# Designing a minibinder against a Mesorhizobium DUF982 protein

The target is a DUF982 domain-containing protein from Mesorhizobium, and the sequence used may be just one domain of it.

Target sequence: MSQKHRDLDYLIQHYIECRRGKPWPLSVSAAVVAIRTVFRGCLASDYELATLIARAAVSRGQIVDFDLNEPAQAA

The binder is a helical miniprotein of 90 residues.

Starting design: MSAREARRFIRNFALFLDVLESLGMSPDEIERVMKRNNPEMGELYSRIKGYGDDEERILRAIYEYFRDVKGVSEEDAREIAELYRRLRRR

This is the structural model for those sequences.
Amino acid sequence: MSQKHRDLDYLIQHYIECRRGKPWPLSVSAAVVAIRTVFRGCLASDYELATLIARAAVSRGQIVDFDLNEPAQAA
Amino acid sequence: MSAREARRFIRNFALFLDVLESLGMSPDEIERVMKRNNPEMGELYSRIKGYGDDEERILRAIYEYFRDVKGVSEEDAREIAELYRRLRRR
């Protein structure tokens, strides 16, 4: 069973609900940081987290700022 | 636009496009969402949405966008189109 769906789904859903009604776009990079702060054992990559977060936010009609930074060693 | 900024832009564009397609959005819906979120992403998507699965025309449009609109070198624009191809490879 994939680990990514249990606690991670709840955290993402909760994060998105807590930002509902805010007038500014949901920053994907900020959301990834927030999730990793709460879920320190998360094995998902930044790309996986970002896509899960963005998918959940857009499906709820939220405006998303897809603003991931390049990896530190992007050479 | 620098080459670094162009790589960041195209990575985010490709990933966001994957997300929107996974939600079953039509090309017109994707265009609307991208324009609302980032006018530059919307502009790029408008240039490619009509090409369907024609990878060659999509890559050429991306190359021309970065060369002609964003002002990157021909070499960098070519590298950006190739990066898009790798990111969207299915």

The site on the target combines a helical face (Y47, A50, T51, A54, R55, V58 and S59) with a loop running from G61 to P71. The binder meets it mainly through helix 1, with help from helix 2. Every structure and outcome described here is a computational prediction, not a measurement. Each step makes one or more replacements in the parent, the best design so far, and is judged against it.

## Helix 1 along the target's loop and helical face

What happens when the binder takes N12E? The design ranks far worse. In the parent, N12 of helix 1 rests against the target's F66, D67 and L68 and hydrogen-bonds to the L68 backbone. With glutamate, no reliable binding pose emerges. The longer, charged side chain cannot donate a hydrogen bond and may fit this spot poorly.

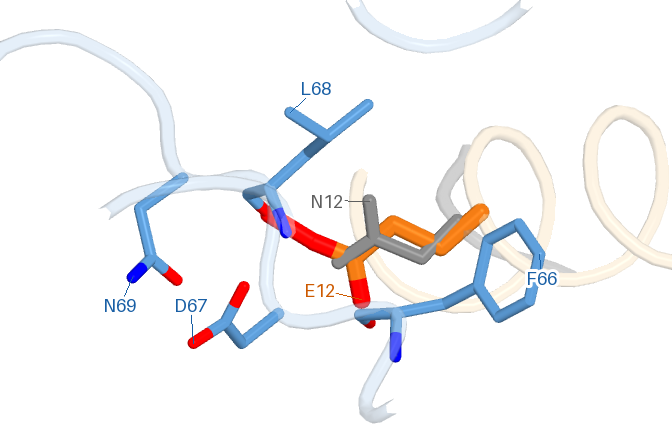
N12E is shown by target F66, D67, L68 and N69, with the old side chain gray, the new one orange and target residues blue. Only one of the repeated predictions is pictured each time, with dashes for its possible hydrogen bonds; a bond that most other predictions lack is treated as absent in the text.

How do R8A, L15F and L20M fare together? They are predicted to be severely damaging, leaving the binder's placement uncertain. In the parent, R8 hydrogen-bonds to the target's N69 and the backbone of D67 and L68, while L15 lies against Y47 and F66, and L20 against V58. Alanine gives up those bonds and phenylalanine adds bulk, but no single replacement can be blamed.

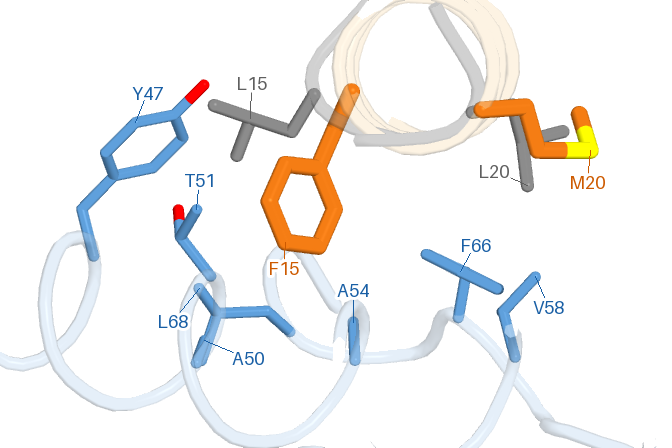
L15F and L20M appear with target Y47, A50, T51, A54, V58, F66 and L68.

What does N12S do? It ranks far worse, with no dependable pose. Serine is neutral and can donate a hydrogen bond, so the acidic charge of N12E cannot be the only way to upset this position. Serine may be too short to match asparagine's backbone bond and its fit against target F66 to L68.

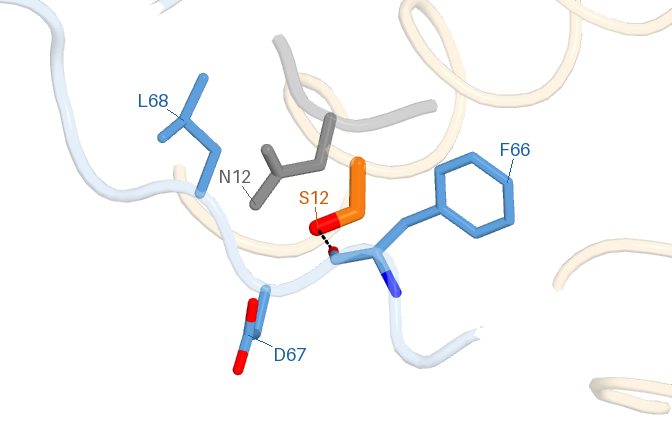
N12S is drawn beside target F66, D67 and L68.

What is the effect of R8E, R11E and L23V? The set is predicted to be highly damaging, and no convincing complex forms. In the parent, R8 bonds to the target's loop, R11 grazes Y47 and E70, and L23 leans on R55 and V58. The new glutamates may be repelled by the target's D67 and E70, though the shorter valine could also contribute.

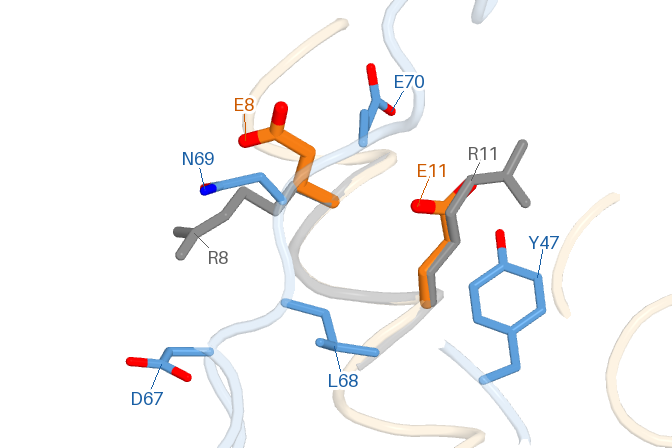
R8E and R11E, overlaid on the parent's pose, are shown with target Y47, D67, L68, N69 and E70.

How does R11F compare with the parent? It ranks better and is carried forward. Where arginine only brushed the target, phenylalanine settles against Y47, L68, E70 and P71. The ring probably suits this largely nonpolar patch between helix and loop. Elsewhere, binder N37 shifts its packing from V64 to I63, R8 loses its bond to L68, and L20 leaves V58.

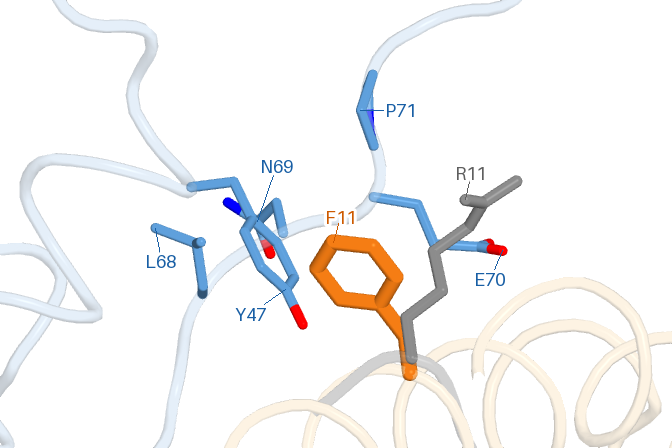
R11F is seen among target Y47, L68, N69, E70 and P71.

## Helix 2 and the helix 1 face

What comes of V33S? It is predicted to be tolerated, ranking about level with the parent, which stays. Neither side chain at this helix 2 position keeps steady contact with the target, which may explain the indifference. Binder R7 adds packing on E70, and L15 picks up A50 and a backbone hydrogen bond to Y47, without evident benefit.

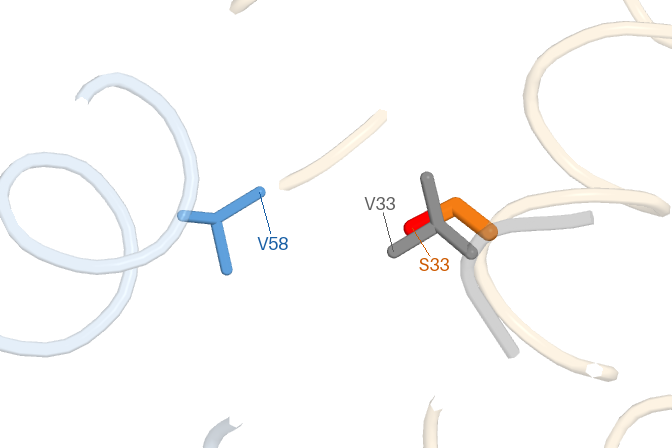
V33S is shown with target V58.

Where does N12I leave the design? It ranks far worse and cannot be placed reliably on the target. Isoleucine is nonpolar and branches near the backbone, and its side chain cannot reproduce asparagine's bond to target L68. Taken with glutamate and serine, this suggests that the position needs both asparagine's shape and its amide.

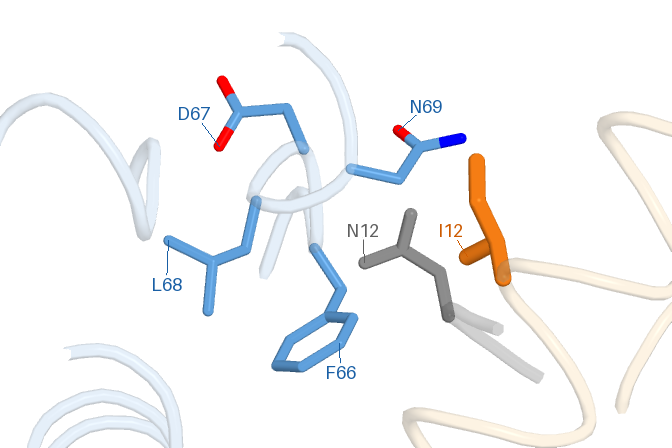
N12I appears next to target F66, D67, L68 and N69.

How does the binder respond to F16W, L23F and N37V? The predicted damage is large, and the pose becomes uncertain. In the parent, F16 meets target F66, L23 meets R55 and V58, and N37 touches I63 while hydrogen-bonding to the V64 backbone. The larger rings may crowd the interface and valine removes the bonding amide, but these effects cannot be separated.

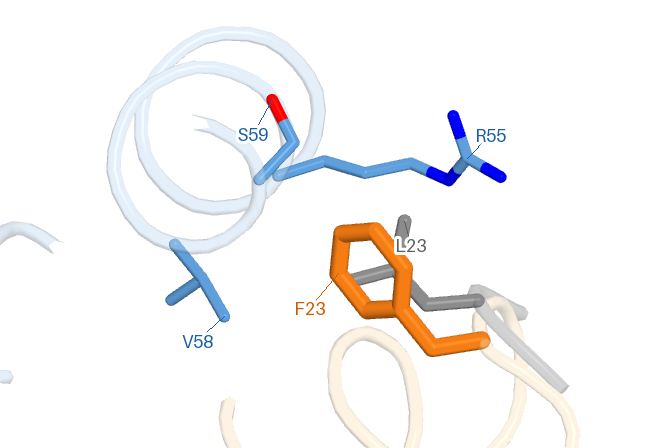
L23F is drawn with target R55, V58 and S59.

What follows from R8Q, L15S and N37K? The variant ranks far worse, although it still has a defined pose. Q8 bonds to the target's L68 and E70 backbone and packs on N69, replacing arginine's bonds to D67 and N69. S15 still touches Y47 and F66, with less nonpolar surface. K37 trades I63 and V64 for a salt bridge with D65.

Binder F16 and L20 gain packing around V58, but R7 loses its salt bridge with E70, and F11 loses L68 and P71. The new contacts apparently fail to make up for the old ones.

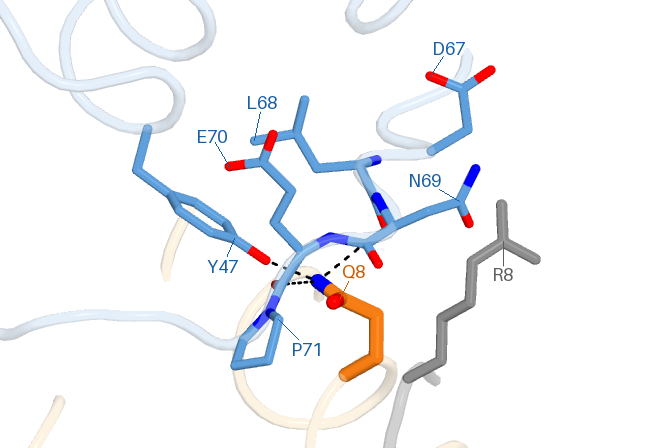
R8Q is shown by target Y47, D67, L68, N69, E70 and P71.

## The interface rim and helices 4 and 5

What do A14V, Y65F and K70M bring? Together they are predicted to be advantageous, and all three enter the parent. Binder position 14 only skims target Y47 as either alanine or valine, and binder positions 65 and 70, in helix 4, have no lasting target contact before or after. L15 gains packing on L68, but the contacts do not clearly explain the result or single out a replacement.

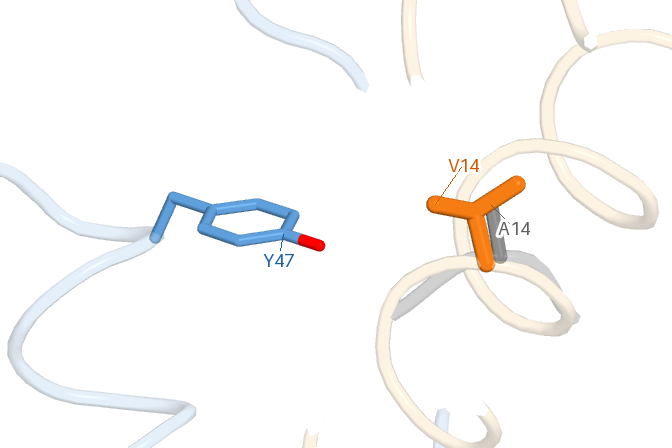
A14V appears beside target Y47.

How does L83Y fare? It ranks better and joins the parent. Leucine at this helix 5 position hardly reaches target E70, whereas tyrosine packs against it and forms a hydrogen bond. Its greater reach and its hydroxyl plausibly suit the acidic residue. Binder R8 also gains packing on D67, while L15 gains a backbone bond to Y47 and loses touch with T51.

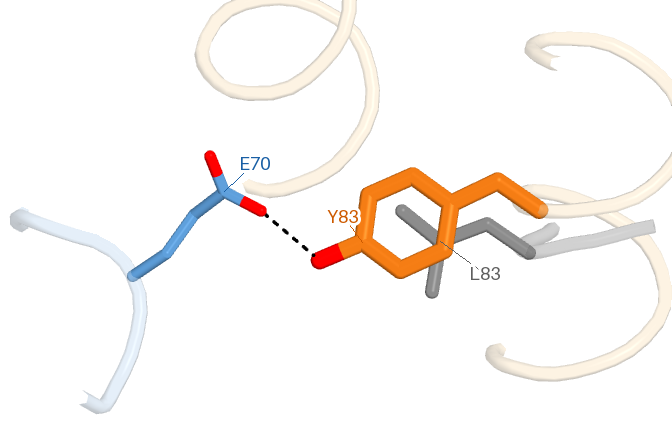
L83Y is shown with target E70.

## Across the central interface

What results from V19P, L23V and N37D? The design ranks far worse, with no trustworthy pose. The parent's V19 sits against target T51, A54 and R55, with L23 on R55 and V58. Proline could distort helix 1, valine shortens the reach of position 23, and aspartate lacks the donor group that N37 probably offers the V64 backbone. Any of these could be responsible.

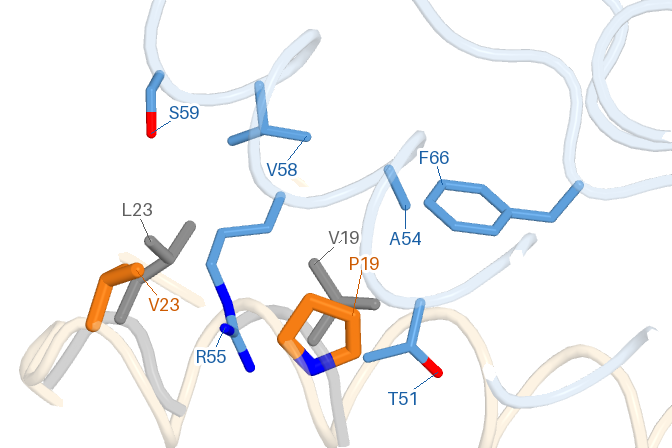
V19P and L23V are drawn with target T51, A54, R55, V58, S59 and F66.

What does R8N change? It is predicted to be damaging, though less so than the replacements at position 12. Arginine packs on target D67 and bonds to its backbone and to N69. Asparagine bonds to the E70 backbone instead, while binder L15 regains T51. Arginine's length and multiple donors, and perhaps its charge, seem better matched to this acidic loop.

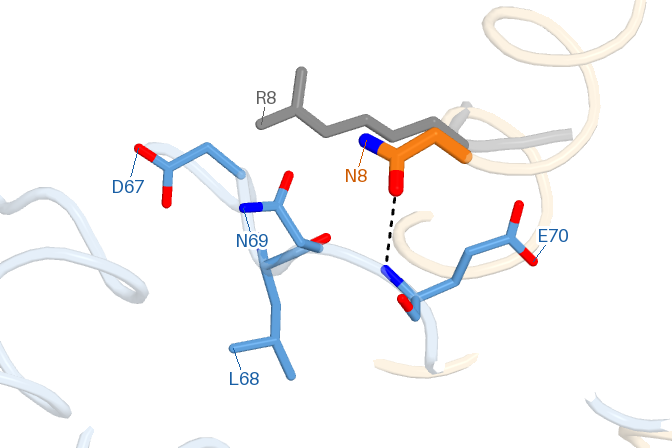
R8N is seen near target D67, L68, N69 and E70.

How do N12Y, L15W and F16L perform? They rank far worse, and the binder finds no well-defined position. In the parent all three residues touch target F66, with N12 also bonding to L68 and L15 reaching Y47, A50 and L68. Losing N12 may be enough, given the earlier steps, but a bulky tryptophan and the loss of F16's ring could add to the harm.

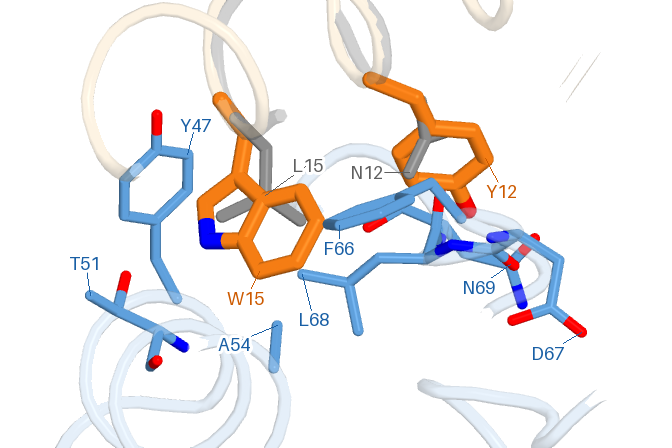
L15W and N12Y, overlaid on the parent's pose, appear with target Y47, T51, A54, F66, D67, L68 and N69.

## Helix 2 beside target I63

What is the outcome of R36T? The ranking is essentially unchanged, so the parent stays. Arginine lies against target I63, whereas the shorter threonine only grazes it, and binder L15 picks up T51. The I63 contact at this position seems to count for little.

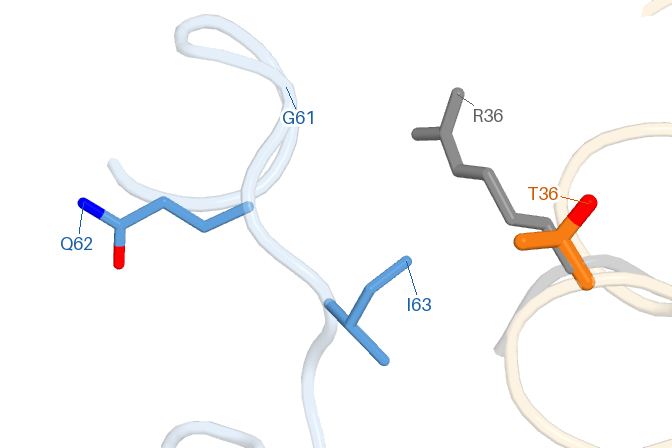
R36T is shown with target G61, Q62 and I63.

And what of R36I? It is predicted to be tolerated without gain, and is not kept. Isoleucine makes only glancing contact with target I63 where arginine packed against it. Since polar and nonpolar substitutes fare alike, the position appears to be peripheral.

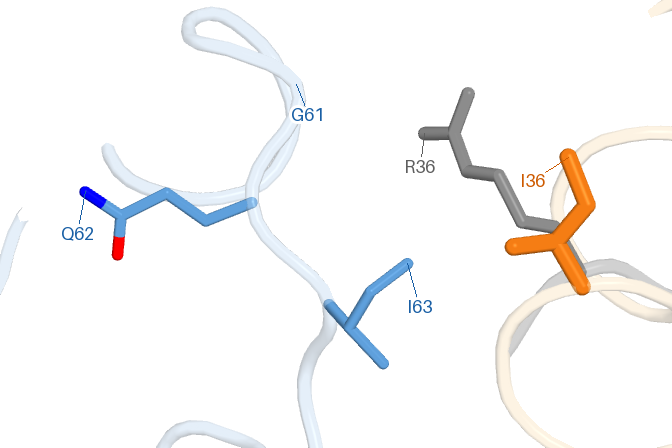
R36I is drawn with target G61, Q62 and I63.

## The resulting complex

The best design carries R11F, A14V, Y65F, K70M and L83Y. It ranks far better than the starting design, and its interface is predicted with confidence.

Final design: MSAREARRFIFNFVLFLDVLESLGMSPDEIERVMKRNNPEMGELYSRIKGYGDDEERILRAIYEFFRDVMGVSEEDAREIAEYYRRLRRR

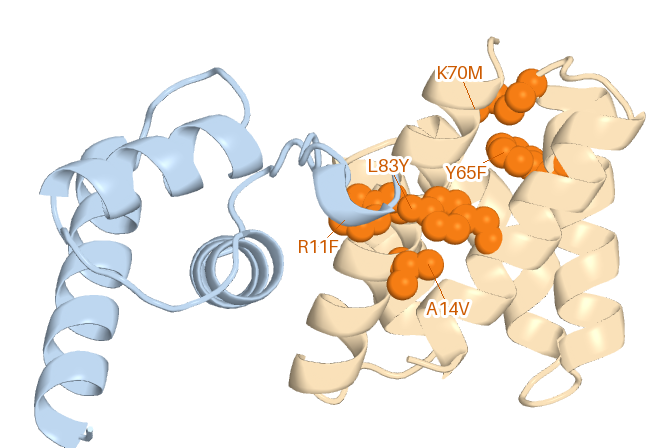
The whole complex shows the target in pale blue and the binder in pale orange, with side chains that differ from the start as orange spheres.

## What this target wants from a binder

The predictions favor precise polar contacts with the target's loop: asparagine at binder position 12, bonding to the L68 backbone, and arginine at 8, reaching D67 and N69. They also favor phenylalanine at 11, against Y47, L68 and P71, and tyrosine at 83, which joins binder R7 in engaging E70.

The modelled interface further rests on nonpolar L15, F16, V19 and L23, which cover the target's helical face and F66. Around them, binder D18 bonds to Y47, S22 to R55 and N37 to the V64 backbone. None of these was replaced alone, so their individual importance is less certain. Binder positions 33 and 36 look permissive.

The predictions argue most clearly against replacing N12, and also against shortening R8. With less certainty, since these changes came in groups, they disfavor acids facing the acidic loop, larger rings at positions 15, 16 and 23, proline within helix 1, and loss of the N37 amide.